Arabidopsis thaliana thioredoxin H5 presents a binder with a mixed chemical problem. An exposed tryptophan and a pair of prolines lie beside open stretches of backbone, with acidic side chains on either flank, so a partner has to cover nonpolar surface while accommodating polar groups that would otherwise face water.

Target sequence: AGEGEVIACHTLEVWNEKVKDANESKKLIVIDFTASWCPPCRFIAPVFAEMAKKFTNVVFFKIDVDELQAVAQEFKVEAMPTFVFMKEGNIIDRVVGAAKDEINEKLMKHGGLVASA

Starting minibinder, 67 residues: GKLEIAEEIAQRMLRRARRRYRKHLEERGLTVYAYVRKEEDEDDDDDDDDMGNYVFTFKFKRDDDDQ

Predicted structure:
Amino acid sequence: AGEGEVIACHTLEVWNEKVKDANESKKLIVIDFTASWCPPCRFIAPVFAEMAKKFTNVVFFKIDVDELQAVAQEFKVEAMPTFVFMKEGNIIDRVVGAAKDEINEKLMKHGGLVASA
Amino acid sequence: GKLEIAEEIAQRMLRRARRRYRKHLEERGLTVYAYVRKEEDEDDDDDDDDMGNYVFTFKFKRDDDDQ
Repeated sequence: AGEGEVIACHTLEVWNEKVKDANESKKLIVIDFTASWCPPCRFIAPVFAEMAKKFTNVVFFKIDVDELQAVAQEFKVEAMPTFVFMKEGNIIDRVVGAAKDEINEKLMKHGGLVASA
Repeated sequence: GKLEIAEEIAQRMLRRARRRYRKHLEERGLTVYAYVRKEEDEDDDDDDDDMGNYVFTFKFKRDDDDQ
């Protein structure tokens, strides 16, 4: 199942299908734009995967900007890693850089999950 | 201080990435840069953040982004 896991989209067809389904679910979407040549992207990847297990009400995607250049351009990604927060087709936030605490803060803000009470 | 060290780390990452992926980057017309910034918090107490977290970012430009 896709719940609790990061969904890696390698083709435009899969991306278009999966993002459509996620937007229709009205869940928060977080997209990790990455590249193989980007060391900070590799450092943050396991942290992002752990967040996906924690925030199961959020849909987590991973896109390689060299594989899906058109998608990266559509979201105006110029730096990696970039985390785009989207809901119902609207970009509502973004975090540029391997910023674990900023990503977690945005997840709590937009996803409604309370990590500490 | 700690920012200077983080900037040196960022530049070493960049040099290594440029070297290891030179052909990949050239074939795609990519120029890559490395940046570091301090991660912000909501406490508004700026003077104790020398030991704070640093965020690493790789920016890229494509050769045909001259518009």

All structures and binding outcomes described here come from prediction, and none has been measured.

Initially, the binder's second strand pairs its backbone with target Glu78, Met80 and Ala98. Its first helix covers target Trp37, Pro39 and Pro40, and the loop between its strands reaches target Asp101 and Glu102. Each design edits the incumbent, the best binder so far. Edited residues are always the binder's, and the partners they touch are the target's.

## Design 1

E39Y replaces a loop glutamate that lies against target Ala99 and hydrogen-bonds to the backbone of Asp101 and Glu102. R62M replaces a second-strand arginine resting on Gln69. Predicted affinity after these edits is reduced. Tyr39 hydrogen-bonds to Glu105 but gives up the backbone bonds, and Met62 finds no lasting partner. Either loss could be responsible.

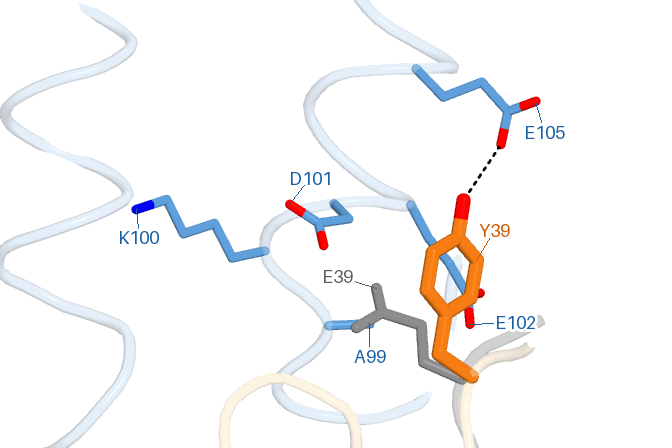
E39Y near target Asp101, Glu102 and Glu105, with the old side chain gray, the new one orange and target residues blue. The close-ups each come from a single predicted structure, whose polar contacts are dashed; some don't hold up in repeat predictions, and the text doesn't count them.

## Design 2

L30I alters a first-strand contact with target Trp37, and E39R reverses the charge beside Asp101 and Glu102. Modelled binding comes out about equal to the incumbent's, and neither edit is kept. Ile30 only grazes Trp37, while Arg39 trades the backbone bonds for a salt bridge to Asp101. Binder Arg62 also pairs with target Asp66, so gains may offset losses.

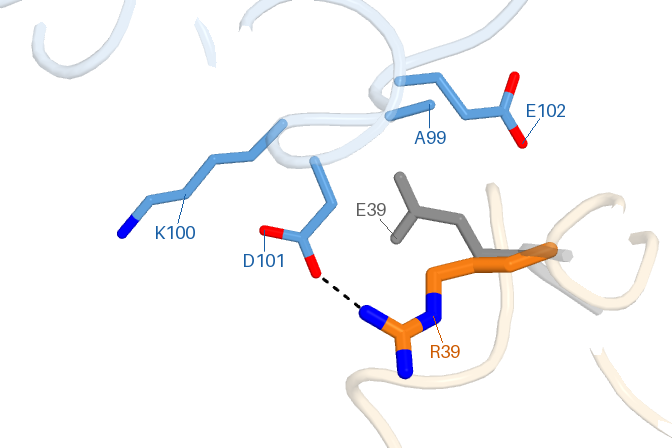
E39R beside target Ala99, Asp101 and Glu102.

## Design 3

L25F enlarges a helix residue touching target Trp37, and V55L lengthens a second-strand residue lying across Gly97, Ala98 and Ala99. The binder is predicted to bind more loosely. Phe25 still meets Trp37, but Leu55 retains only Ala99, and binder Met13 leaves target Pro40 and Phe43. Compact valine may fit this stretch better, although the edits are not separated.

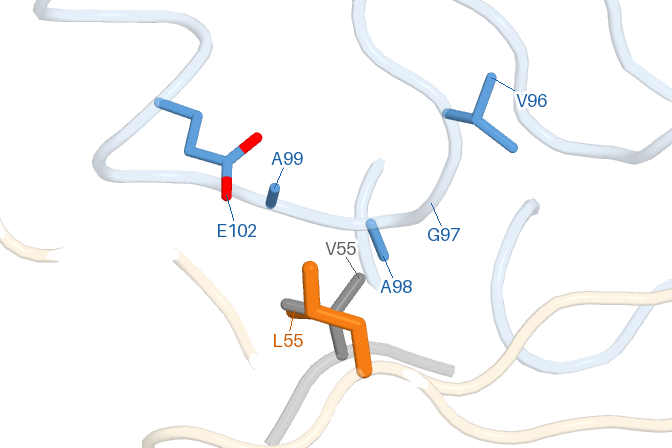
V55L beside target Gly97, Ala98 and Ala99.

## Design 4

L30I and R62N change the residues contacting target Trp37 and Gln69, respectively. The computed interface is likely worse than the incumbent's. Ile30 again makes only marginal contact, and Asn62 has no steady partner. Since L30I was tolerated in design 2, albeit with a different companion, the lost Gln69 contact is the likelier cause.

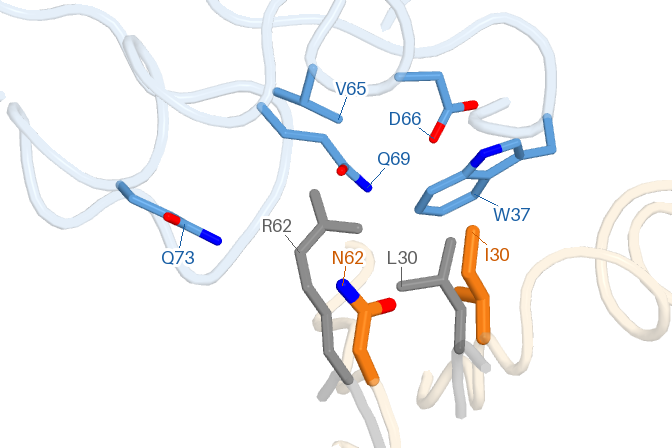
R62N and L30I with target Trp37, Asp66 and Gln69.

## Design 5

K59T and R62Y replace second-strand residues that rest on target Ala79 and Gln69. This binder is expected to bind about as tightly as the incumbent, which stays. Thr59 and Tyr62 each preserve the original contact, suggesting that neither position strictly needs a positive charge.

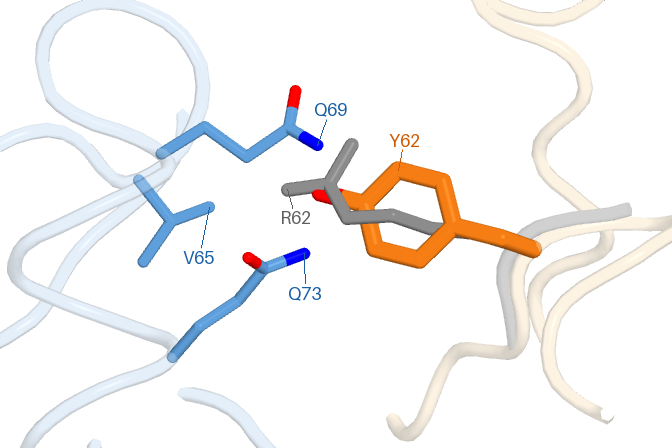
R62Y beside target Val65, Gln69 and Gln73.

## Design 6

L25F, next to target Trp37, accompanies F58M, which replaces a second-strand ring spanning Trp37 to Pro40. Predicted affinity is essentially unchanged, and the incumbent stands. Phe25 stays on Trp37, while Met58 keeps the ring's partners and the backbone bond to Met80. A flexible nonpolar chain can apparently cover the same patch.

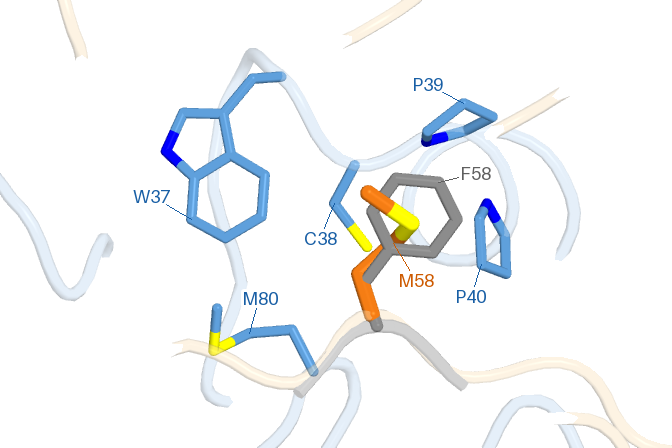
F58M with target Trp37, Cys38, Pro39, Pro40 and Met80.

## Design 7

L25Y and K59H put rings at positions touching target Trp37 and Ala79. Modelled binding comes out weaker than for the incumbent. Both contacts persist, but binder Met13 leaves the target's Pro39 and Pro40, and binder Tyr21 no longer lies against Ser36. Disturbed helix packing may outweigh new salt bridges to target Asp66.

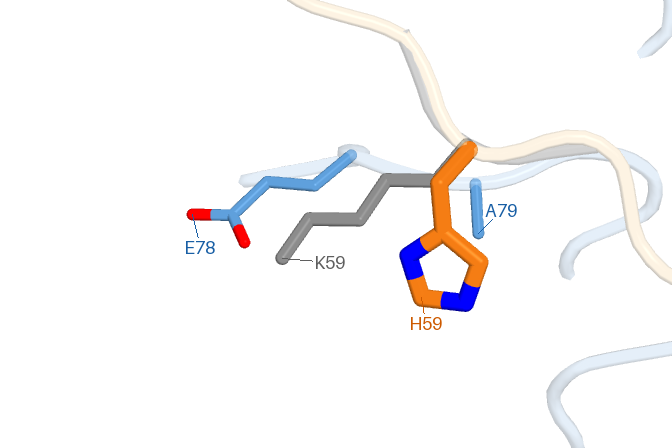
K59H beside target Glu78 and Ala79.

## Design 8

L30Y replaces the first-strand leucine on target Trp37, and V55Y the valine over Gly97 to Ala99. The binder is predicted to bind far more loosely. No reliable bound arrangement emerges, so contacts cannot explain the result. Crowding at position 55 would be consistent with design 3, but remains conjecture.

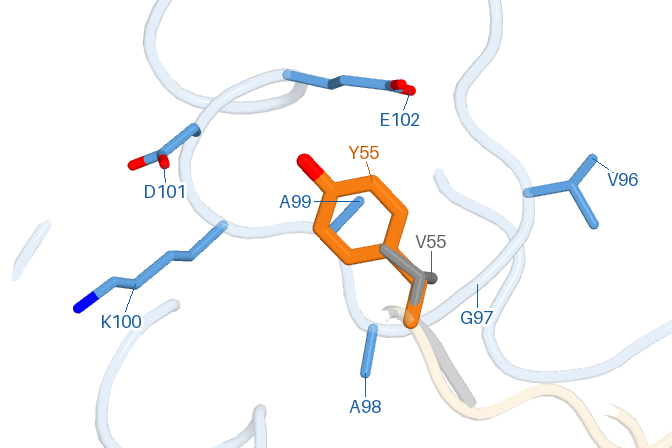
V55Y with target residues Val96 to Glu102.

## Design 9

A17E puts a charge on a helix position that only brushes target Trp37. E39D shortens the side chain bonded to the backbone of Asp101 and Glu102. The computed interface is likely far worse than the incumbent's, and the binder cannot be placed with confidence. A carboxylate beside nonpolar surface could be costly, as could the shorter reach of Asp39.

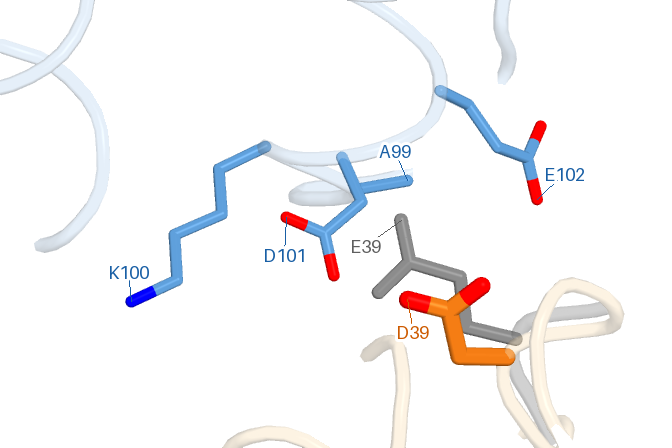
E39D near target Ala99, Asp101 and Glu102.

## Design 10

R28K changes a helix residue in marginal contact with target Asp66, and V32M a first-strand valine set against Trp37. This binder is expected to bind much less tightly. Its position on the target is too uncertain to assign contacts. One possibility is that methionine fits poorly where a short, branched residue supported the strand.

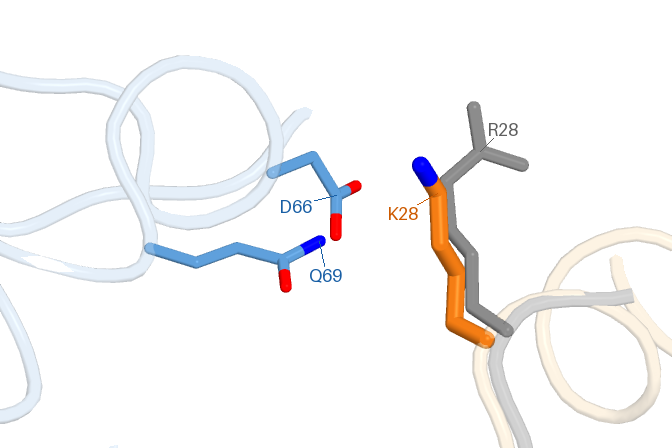
R28K near target Asp66 and Gln69.

## Design 11

D41L replaces a loop aspartate with no steady partner, and T57M a second-strand threonine touching target Ala79 and Gly97. Predicted affinity is improved, and both edits are carried forward. Leu41 lies against Asp101 and Glu102, Met57 additionally reaches Val96, and binder Glu42 gains a backbone hydrogen bond to target Glu105. Less negative charge near an acidic patch and broader packing may both contribute.

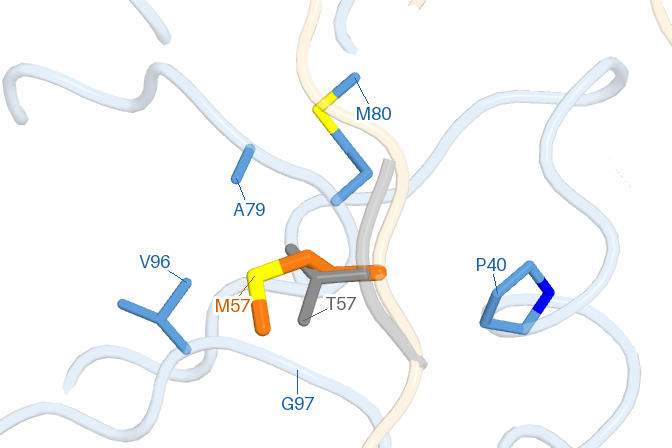
T57M among target Ala79, Val96 and Gly97.

## Design 12

L41Y enlarges the new leucine on target Asp101 and Glu102. F60D replaces a second-strand ring contacting Trp37, Glu78 and Met80. Modelled binding comes out far weaker than for the incumbent, with no dependable structure of the complex. A charge in that largely nonpolar site is a plausible cause, though Tyr41 may share the blame.

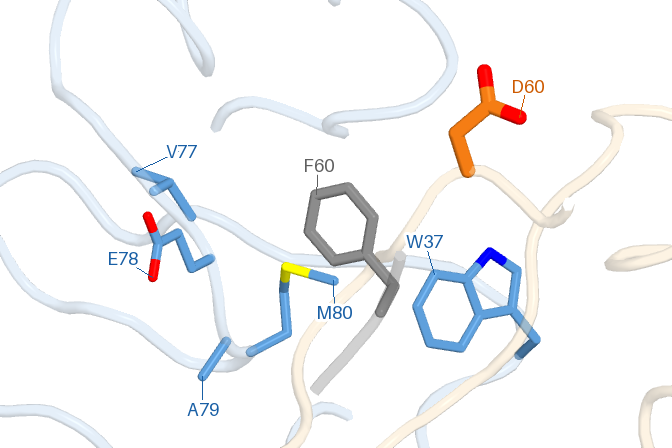
F60D, laid onto the earlier design's pose, with target Trp37, Glu78 and Met80.

## Design 13

L30E changes a leucine that now only skims target Trp37 and Asp66. E40N changes a loop residue whose backbone bonds to Glu102. The binder is predicted to bind far more loosely. Asn40 keeps that bond, but Glu30 has no stable contact and binder Tyr21 loses its hold on target Ser36. An acid near target Asp66 may unsettle this side of the interface.

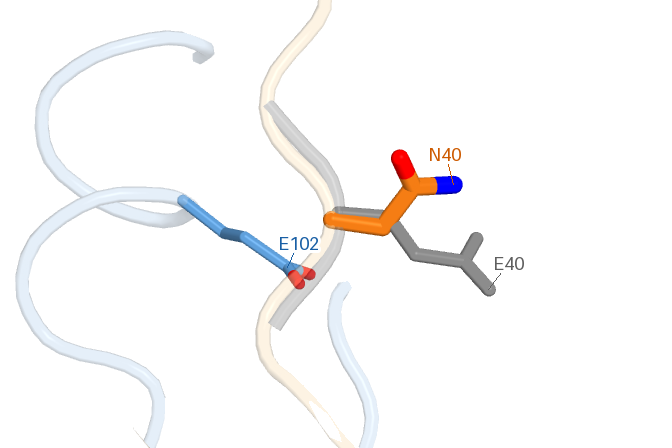
E40N beside target Glu102.

## Design 14

Y21S removes a helix ring that touches target Ser36 and Trp37 and hydrogen-bonds to the Ser36 backbone. R62K alters the contact with Gln69. The computed interface is likely far worse than the incumbent's. Ser21 retains only Trp37, Lys62 disengages, and binder Phe58 and Phe60 lose Cys38 and Trp37, respectively. These spreading losses suggest looser packing around the tryptophan.

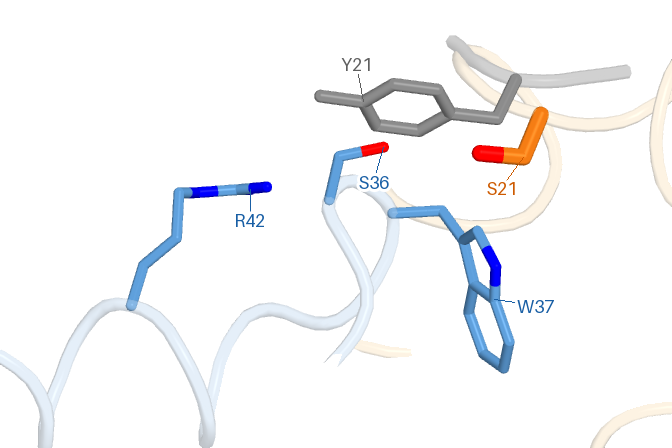
Y21S with target Ser36, Trp37 and Arg42.

## Design 15

M13F replaces the helix methionine over target Pro39 and Pro40, and E40Q edits the loop residue bonded to Glu102. This binder is expected to bind less tightly. Gln40 preserves the backbone bond, whereas Phe13 reaches only Pro39 and binder Lys59 leaves target Ala79. A rigid ring may follow the prolines less well than methionine does.

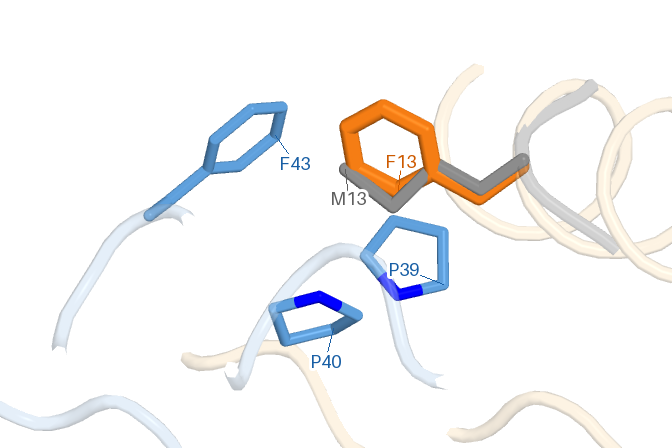
M13F beside target Pro39, Pro40 and Phe43.

## Design 16

E39D again shortens the glutamate bonded to target Asp101 and Glu102, now with K61R at a second-strand position lacking a steady partner. Predicted affinity is about unchanged, and neither edit is retained. Asp39 loses the backbone bonds and Arg61 stays unengaged. Those bonds therefore seem dispensable in this background, which points toward A17E as the problem in design 9.

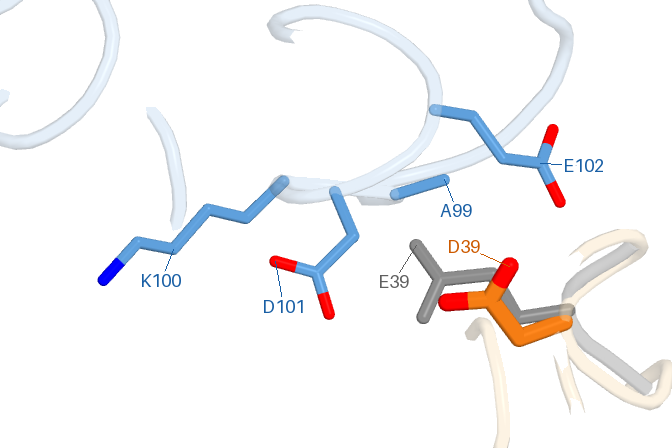
E39D with target residues Ala99 to Glu102.

## Design 17

H24Y replaces a helix histidine hydrogen-bonded to target Asp66, and F60M the ring on Trp37, Glu78 and Met80. Modelled binding comes out stronger, and this design becomes the incumbent. Tyr24 keeps the Asp66 bond and adds packing against Trp37, while Met60 holds Trp37 and exchanges its other partners for Val65. Fuller enclosure of the tryptophan may explain the gain, but neither edit is tested alone.

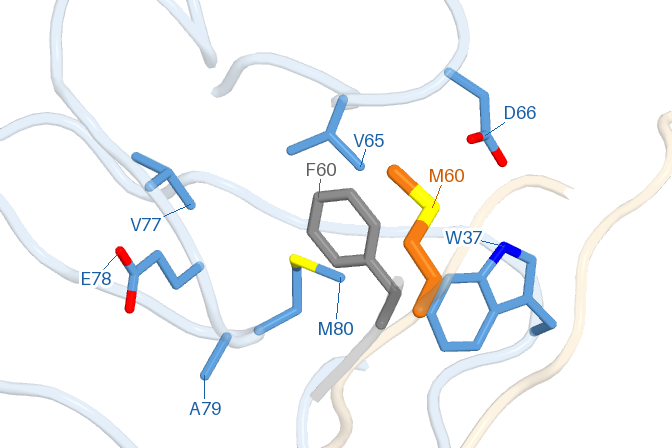
F60M among target Trp37, Val65, Glu78 and Met80.

## Design 18

A17N enlarges the helix alanine now resting on target Pro39, and E40K reverses a loop charge beside Glu102. The binder is predicted to bind more loosely. Lys40 keeps the backbone bond, and Asn17 hydrogen-bonds to the Trp37 backbone, yet binder Leu25 loses that tryptophan. As design 9 also suggests, a larger polar residue at position 17 may hinder close seating of the helix.

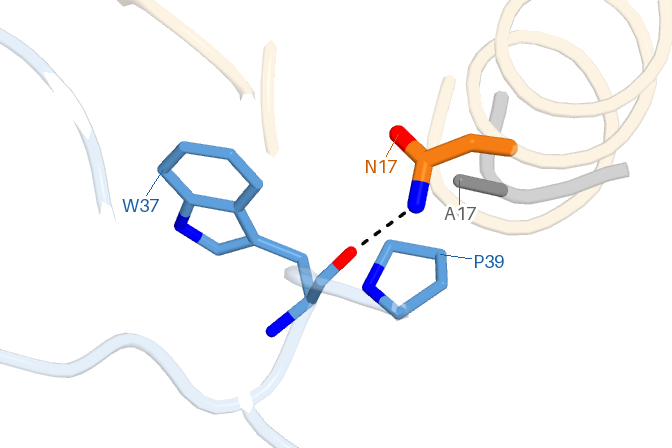
A17N beside target Trp37 and Pro39.

## Design 19

Y21H replaces the tyrosine that touches target Trp37 and hydrogen-bonds to Ser36 and now Arg42. D66N changes the binder's own Asp66, a tail residue without steady target contact. The computed interface is likely equal to the incumbent's, so the edits are not kept. His21 retains only Trp37, and Asn66 remains free. Set against serine in design 14, this suggests that a ring matters more than the hydrogen bonds.

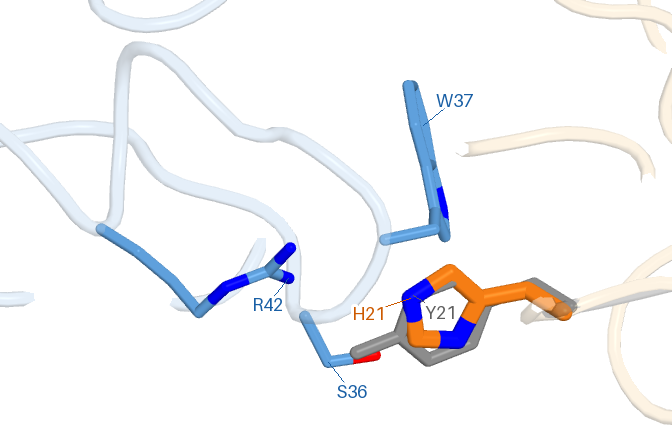
Y21H with target Ser36, Trp37 and Arg42.

## What the target favors

The best binder overall is design 17, which carries H24Y, D41L, T57M and F60M. It is predicted to bind far better than the starting design, and its interface is modelled with confidence.

Final sequence: GKLEIAEEIAQRMLRRARRRYRKYLEERGLTVYAYVRKEELEDDDDDDDDMGNYVFMFKMKRDDDDQ

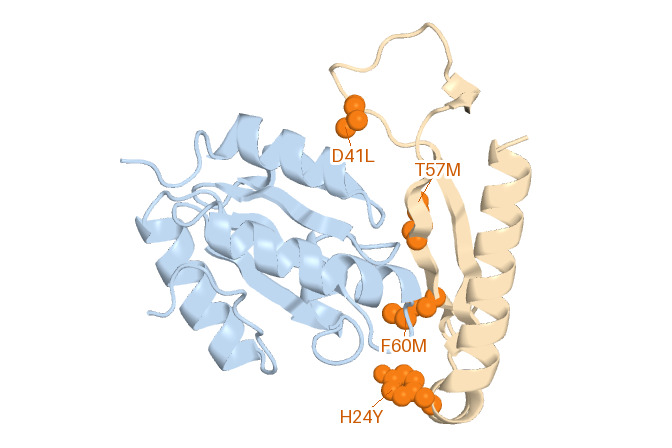
The final complex, with the target pale blue, the binder pale orange and side chains that differ from the start as orange spheres.

The predictions favor a binder strand whose backbone pairs with target Ala98 and Met80 through positions 56 and 58. Its side chains are best kept mostly nonpolar, with compact Val55, Phe56, phenylalanine or methionine at 58, and methionine at 57 and 60. Around target Trp37 they favor rings at binder positions 21 and 24, supported by Leu25 and Val32, with small Ala17 and flexible Met13 over the neighboring Pro39. At the edges, they favor binder Leu41 against the target's acidic helix, and arginine or tyrosine at 62 to reach target Gln69. Binder position 39 tolerates either charge.

The predictions argue against acids at binder positions 17, 30 and 60, larger residues at 17, 32 and 55, and loss of the ring at 21. Because every design changes two residues, these preferences for individual positions remain inferences.